Biochemist: The target is a bacterial antirestriction protein, with this sequence: MERGLSGLNPVASLESTSMSTSVIAPQSATIVPEASRPEFLPTLFGRSLLIVAENAVYSLMERLSPLDYGGGFWTFYEHEGKPLFLAPQSKSRFRITGEITGFQGEVPAEAAGIIATLFAFSHLSFQYQSEHLSEGYGRLYAYSADHPEAVEIFQAID

The starting design is a 65-residue minibinder: DIKAKLIAFMIYLLMYFYNDDKPEEVRNLAKKLKKLYMKLKRGEELTEEIFKEIMSIMRKLFKFL

Predicted complex (target, then binder):
């Protein structure tokens, strides 16, 4: 009568290459390529309100960050293949002075741009009764909830 | 969310009109708007009556932009 003694061996077989199953869906907006820049603002704001909306964004940035914003170029951001917001390029960080909200803080340029774009969408969607700008607000608002600076963004617009 | 979007628009108007250098009519409208903003910021519900009052004030202020 023979009994084999068995020790427990780890059954380890490392699966080699697998097709990538990682979720690579971009969590953050990406900079619009140079070839796409000419159509960015018309797509974001619609052609009928383009000039008004563009000026509103710049004017809002002047009021939100008078200590740090003095004009300059803006970076265009898209998410899921659609224009989403624009952000000032002249500095990496901007001090936001929110007298009405009580928010005072220094944020990255991307967050400052999101704040200015949200205000512009809100204001102009009501002023011109624009469903397009209202939808732009909704998309950017939802995006902002998952942004690294979500707390600061929402404090600045609430 | 209409409430959040409305609050951002109220802040926008208050940035321009809630200050001492405005005519008395504008200052009074801005003070009323500020009180309604503070109610919503504190979590009060956006009722139809509150919404209509806000829109009435904002329409009047908008004529001064």

Where does it sit?

Structural biologist: Its first helix lies across a mostly helical site that includes target Phe119, Ser122, Phe126 and Tyr137, along with loop residues Ile100, Thr101 and Asp158. All structures and outcomes here come from computation, with nothing measured experimentally. Each variant is compared with the reference, meaning the best design so far.

Biochemist: What does p.Leu14Ile do to the binder?

Structural biologist: It is predicted to diminish binding greatly. Leu14, in the first helix, rests against target Ile100, and the variant cannot be placed reliably on the target. Isoleucine is just as hydrophobic but branches closer to the backbone, so shape may be what matters.

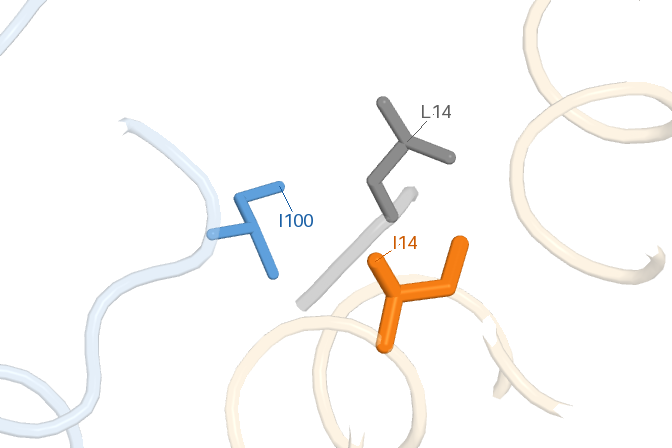
The p.Leu14Ile substitution beside target Ile100, with the old side chain in gray, the new in orange and the target in blue. Here and below, any dashes link polar atoms that lie close in one sampled model; the text counts only contacts that most of the models share.

Biochemist: How about p.Leu6Asn with p.Tyr37Ile?

Structural biologist: That variant is expected to be a much weaker binder. Binder Leu6 normally meets target Phe126, while Tyr37, in the second helix, touches target Ile100 and Asp158 and hydrogen-bonds to the latter's backbone. No dependable complex emerges, and either the polar asparagine or the missing tyrosine could be responsible.

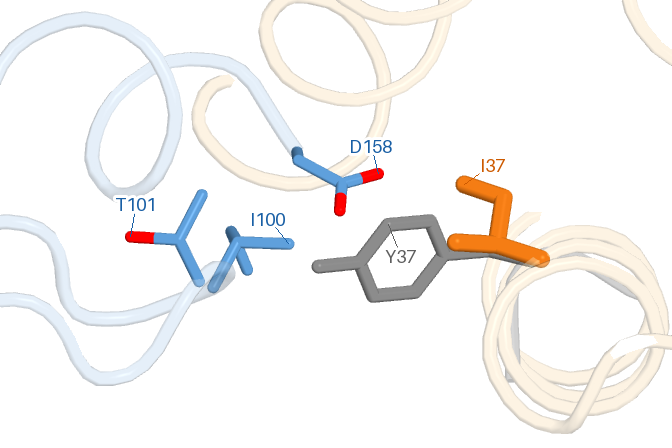
The p.Tyr37Ile substitution, overlaid on the reference pose, near target Ile100, Thr101 and Asp158.

Biochemist: And p.Ala4Val with p.Lys5His?

Structural biologist: Predicted binding is sharply reduced. Valine keeps alanine's contact with target Tyr141, but its backbone loses a hydrogen bond to target Tyr137. Histidine retains lysine's bond to target Ser125 and drops the one to Ser134. Those losses may outweigh small gains elsewhere, though neither substitution is isolated.

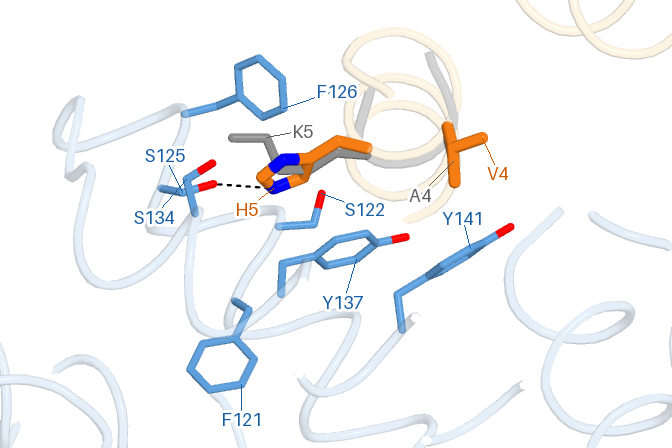
The p.Ala4Val and p.Lys5His substitutions among target Ser125, Ser134, Tyr137 and Tyr141.

Biochemist: What happens with p.Phe9Asp?

Structural biologist: It is predicted to bind worse. Phe9, in the first helix, lies against target His123 and Phe126. Aspartate hydrogen-bonds to target Ser122 and the His123 backbone, but binder Ile2 and Lys5 lose touch with Phe126, and Lys5 loses its bond to target Ser134. A carboxylate is probably costly to bury here.

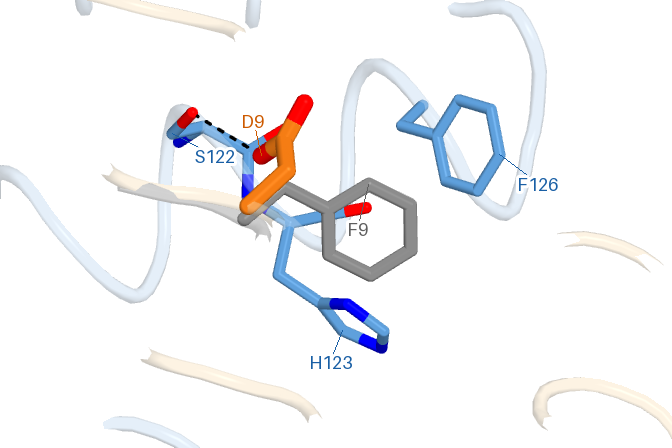
The p.Phe9Asp substitution beside target Ser122, His123 and Phe126.

Biochemist: What about p.Leu14Gly with p.Phe62Gln?

Structural biologist: The pair underperforms badly in silico. Glycine gives up most of leucine's contact with target Ile100. In the third helix, Phe62 leans on target Gln127, whereas glutamine only grazes it and His123. Lost nonpolar surface at either position could explain the drop.

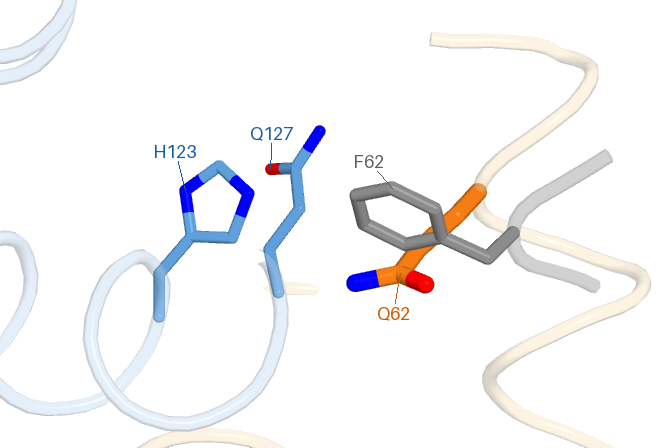
The p.Phe62Gln substitution near target His123 and Gln127.

Biochemist: How does p.Lys5Gln fare?

Structural biologist: Predicted binding is essentially unchanged, so lysine stays. Glutamine likewise lies along target Ser122, Phe126 and Tyr137 and hydrogen-bonds to Ser125 and Ser134. This suggests that a neutral polar side chain can serve these serines about as well as a positive one.

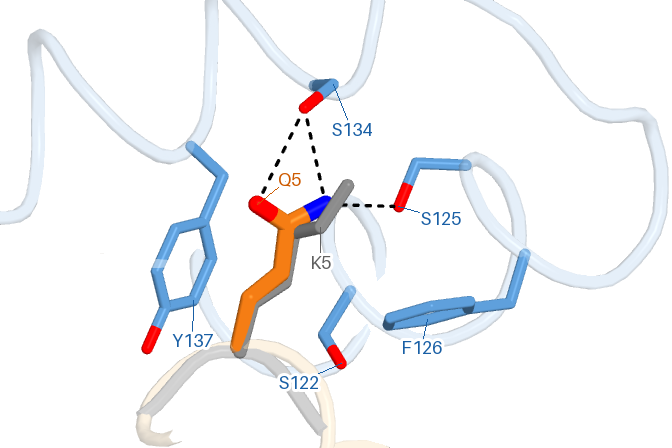
The p.Lys5Gln substitution among target Ser122, Ser125, Phe126, Ser134 and Tyr137.

Biochemist: And p.Leu6Val?

Structural biologist: It is predicted to bind about equally well and is not kept. Valine still reaches target Phe126, so a smaller hydrophobic group appears sufficient against that ring.

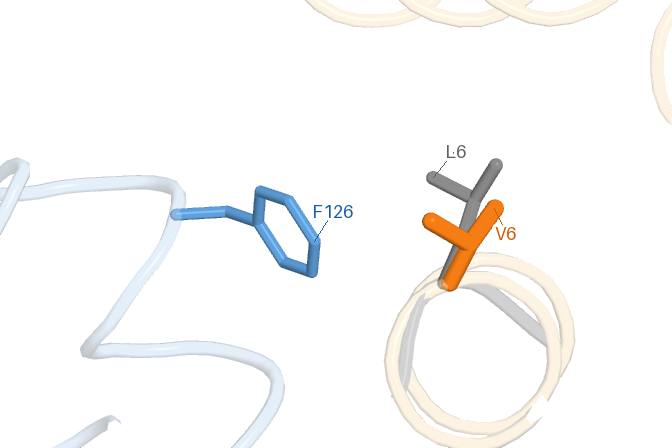
The p.Leu6Val substitution beside target Phe126.

Biochemist: What does p.Lys5Glu do?

Structural biologist: It is predicted to diminish binding. Glutamate preserves lysine's contacts, including the hydrogen bonds to target Ser125 and Ser134, so these do not explain the result. Since glutamine is tolerated and similar in shape, the negative charge is the likely cause.

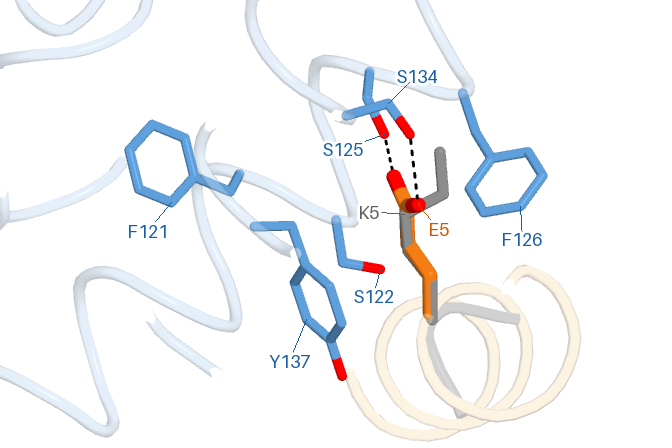
The p.Lys5Glu substitution among target Ser122, Ser125, Phe126, Ser134 and Tyr137.

Biochemist: What about p.Tyr18Trp?

Structural biologist: It performs much like the reference in silico, and tyrosine stays. From the loop after the binder's first helix, either ring touches target Ile100. The larger one finds no additional partner.

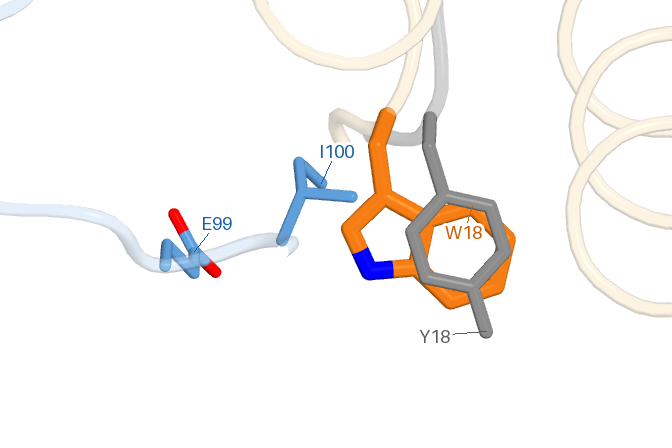
The p.Tyr18Trp substitution near target Glu99 and Ile100.

Biochemist: And p.Leu6Ser together with p.Tyr37Ser?

Structural biologist: That variant is predicted to bind far worse, and its placement is uncertain. Serine is probably too small and polar to replace leucine against target Phe126, or tyrosine against target Ile100 and Asp158. Again, the two effects cannot be separated.

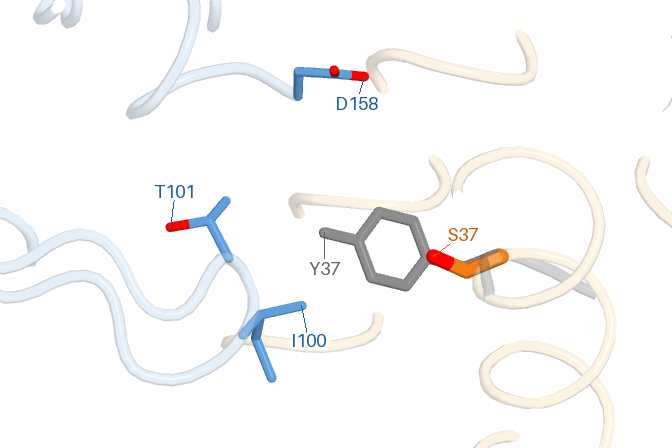
The p.Tyr37Ser substitution, overlaid on the reference pose, near target Ile100, Thr101 and Asp158.

Biochemist: How does p.Lys5Arg fare?

Structural biologist: It is predicted to boost binding and becomes the reference. Arginine keeps the hydrogen bonds to target Ser125 and Ser134 and also fits closely against both. Its long side chain and broad guanidinium group may fill this polar niche more fully than lysine does.

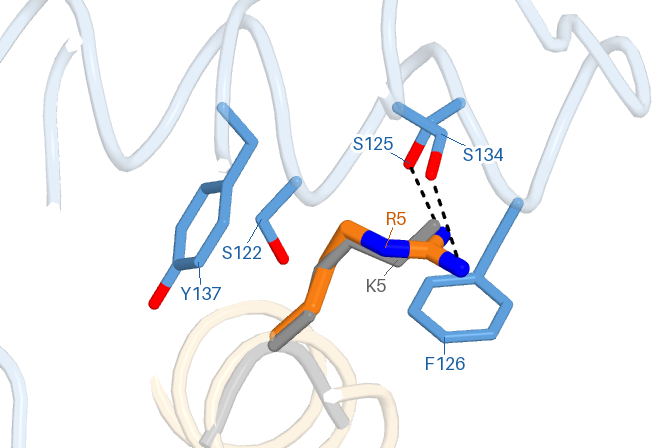
The p.Lys5Arg substitution among target Ser122, Ser125, Phe126, Ser134 and Tyr137.

Biochemist: With Arg5 in the binder, what does p.Ile11Trp do?

Structural biologist: Predicted binding is greatly reduced. Ile11, in the first helix, nestles among target Ile100, Thr101, Phe119, Ile157 and Asp158. Tryptophan yields no trustworthy arrangement, plausibly because its double ring is too bulky for that pocket.

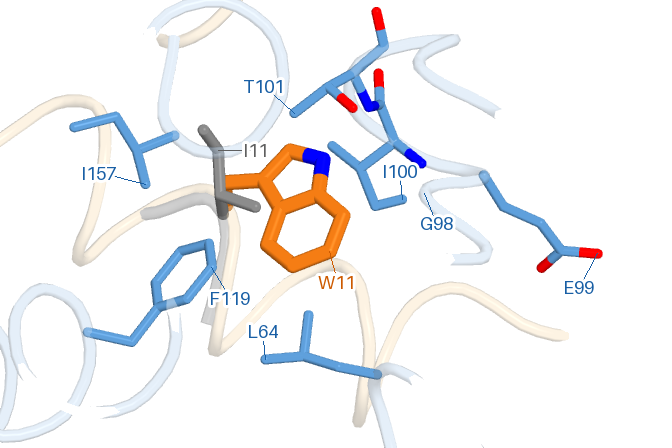
The p.Ile11Trp substitution, overlaid on the reference pose, among target Ile100, Thr101, Phe119 and Ile157.

Biochemist: And p.Ala4Thr with p.Ile11Tyr?

Structural biologist: This is expected to be a far weaker binder, with no reliable position on the target. Tyrosine may overfill the same pocket. Threonine, which branches near the backbone, could also disturb alanine's fit against target Tyr137 and Tyr141.

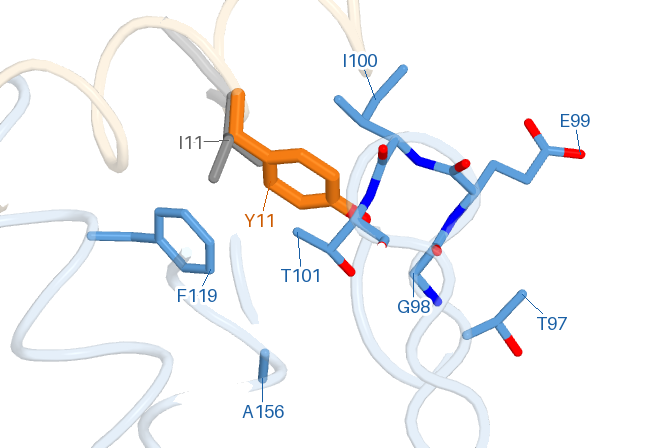
The p.Ile11Tyr substitution, overlaid on the reference pose, among target Ile100, Thr101 and Phe119.

Biochemist: What about p.Arg5Glu with p.Leu65Met?

Structural biologist: It underperforms in silico. Glutamate still hydrogen-bonds to target Ser125 and Ser134 but sits less snugly against Ser125. At the binder's end, leucine only brushes target His123, and methionine makes no lasting contact. The earlier glutamate result points toward position 5, although methionine may contribute.

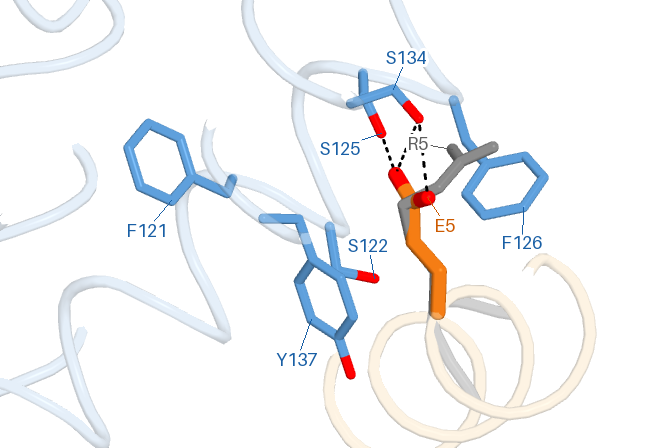
The p.Arg5Glu substitution among target Ser122, Ser125, Phe126, Ser134 and Tyr137.

Biochemist: What happens with p.Ala4Pro and p.Ile7Lys?

Structural biologist: Predicted binding is improved, and both join Arg5 in the reference. Proline, often tolerated near a helix's start, keeps alanine's contacts with target Tyr137 and Tyr141. Binder Ile7 simply touches target Asp158, whereas lysine forms a salt bridge with it. That charge pairing is a plausible explanation, but neither substitution appears alone.

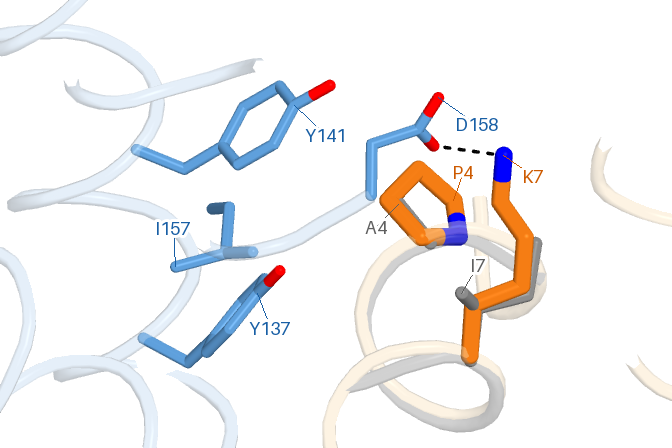
The p.Ala4Pro and p.Ile7Lys substitutions near target Tyr137, Tyr141, Ile157 and Asp158.

Biochemist: And p.Phe9Gly?

Structural biologist: It outperforms the reference in silico and is carried forward. Glycine gives up the ring's contacts with target His123 and Phe126 but keeps the backbone hydrogen bond to Ser122. Binder Tyr12 and Met15 now reach target Phe119, and binder Tyr16 hydrogen-bonds to target Ser59. Removing bulk without adding aspartate's charge may let the helix settle more closely.

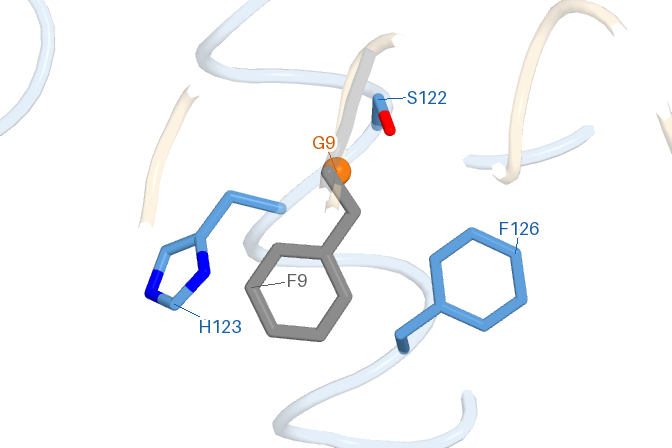
The p.Phe9Gly substitution beside target Ser122, His123 and Phe126.

Biochemist: How about p.Tyr12Phe with p.Met38Glu?

Structural biologist: Predicted binding is about the same, so neither is kept. Phenylalanine meets target Leu60, Phe119 and His123 as tyrosine does, suggesting that the hydroxyl is dispensable here. Position 38, in the binder's second helix, has no consistent target contact with either side chain.

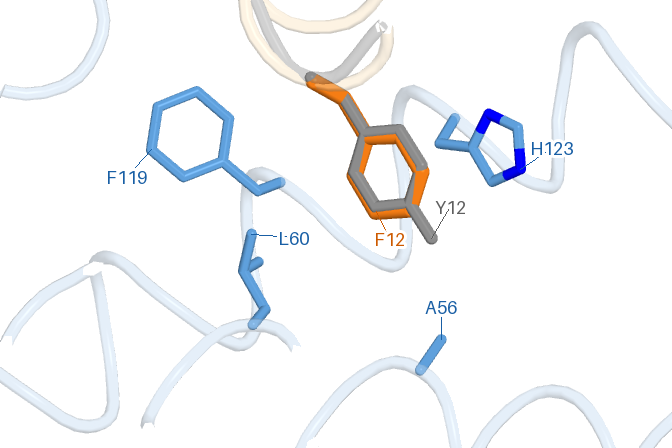
The p.Tyr12Phe substitution among target Ala56, Leu60, Phe119 and His123.

Biochemist: Which design ranks highest overall?

Structural biologist: The one carrying p.Ala4Pro, p.Lys5Arg, p.Ile7Lys and p.Phe9Gly. It is predicted to bind far better than the starting design, with a confidently modelled interface.

Its sequence is: DIKPRLKAGMIYLLMYFYNDDKPEEVRNLAKKLKKLYMKLKRGEELTEEIFKEIMSIMRKLFKFL

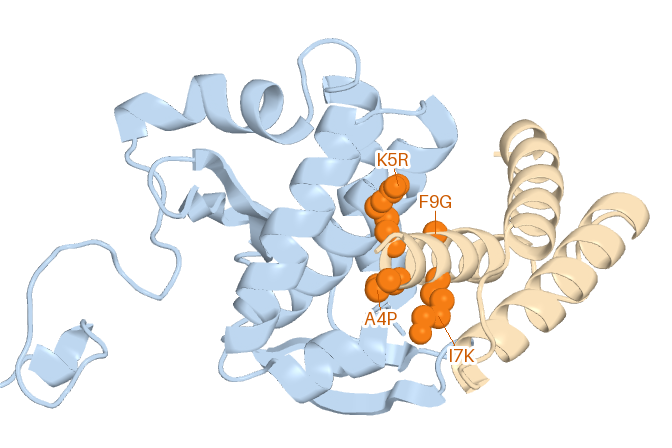
The whole final complex, with the target in pale blue, the binder in pale orange and the side chains that differ from the start as orange spheres.

Biochemist: So what does this target want from a binder?

Structural biologist: The predictions favor a closely fitting first helix with a hydrophobic center: binder Ile11 in the pocket by target Ile100 and Phe119, Leu14 against Ile100, and an aromatic ring at binder position 12. Position 6 accepts leucine or valine, and position 18 tyrosine or tryptophan. Binder Tyr37 and Phe62 seem worth keeping, although the evidence comes only from paired substitutions.

Around that center, they favor binder Arg5 among the target's serines, glycine at position 9, and Lys7 facing target Asp158, in combination with binder Pro4. They disfavor acidic side chains at binder positions 5 and 9, large rings at 11 and isoleucine at 14. Less certainly, they also argue against small polar residues at 6, glycine at 14, and valine or threonine at 4.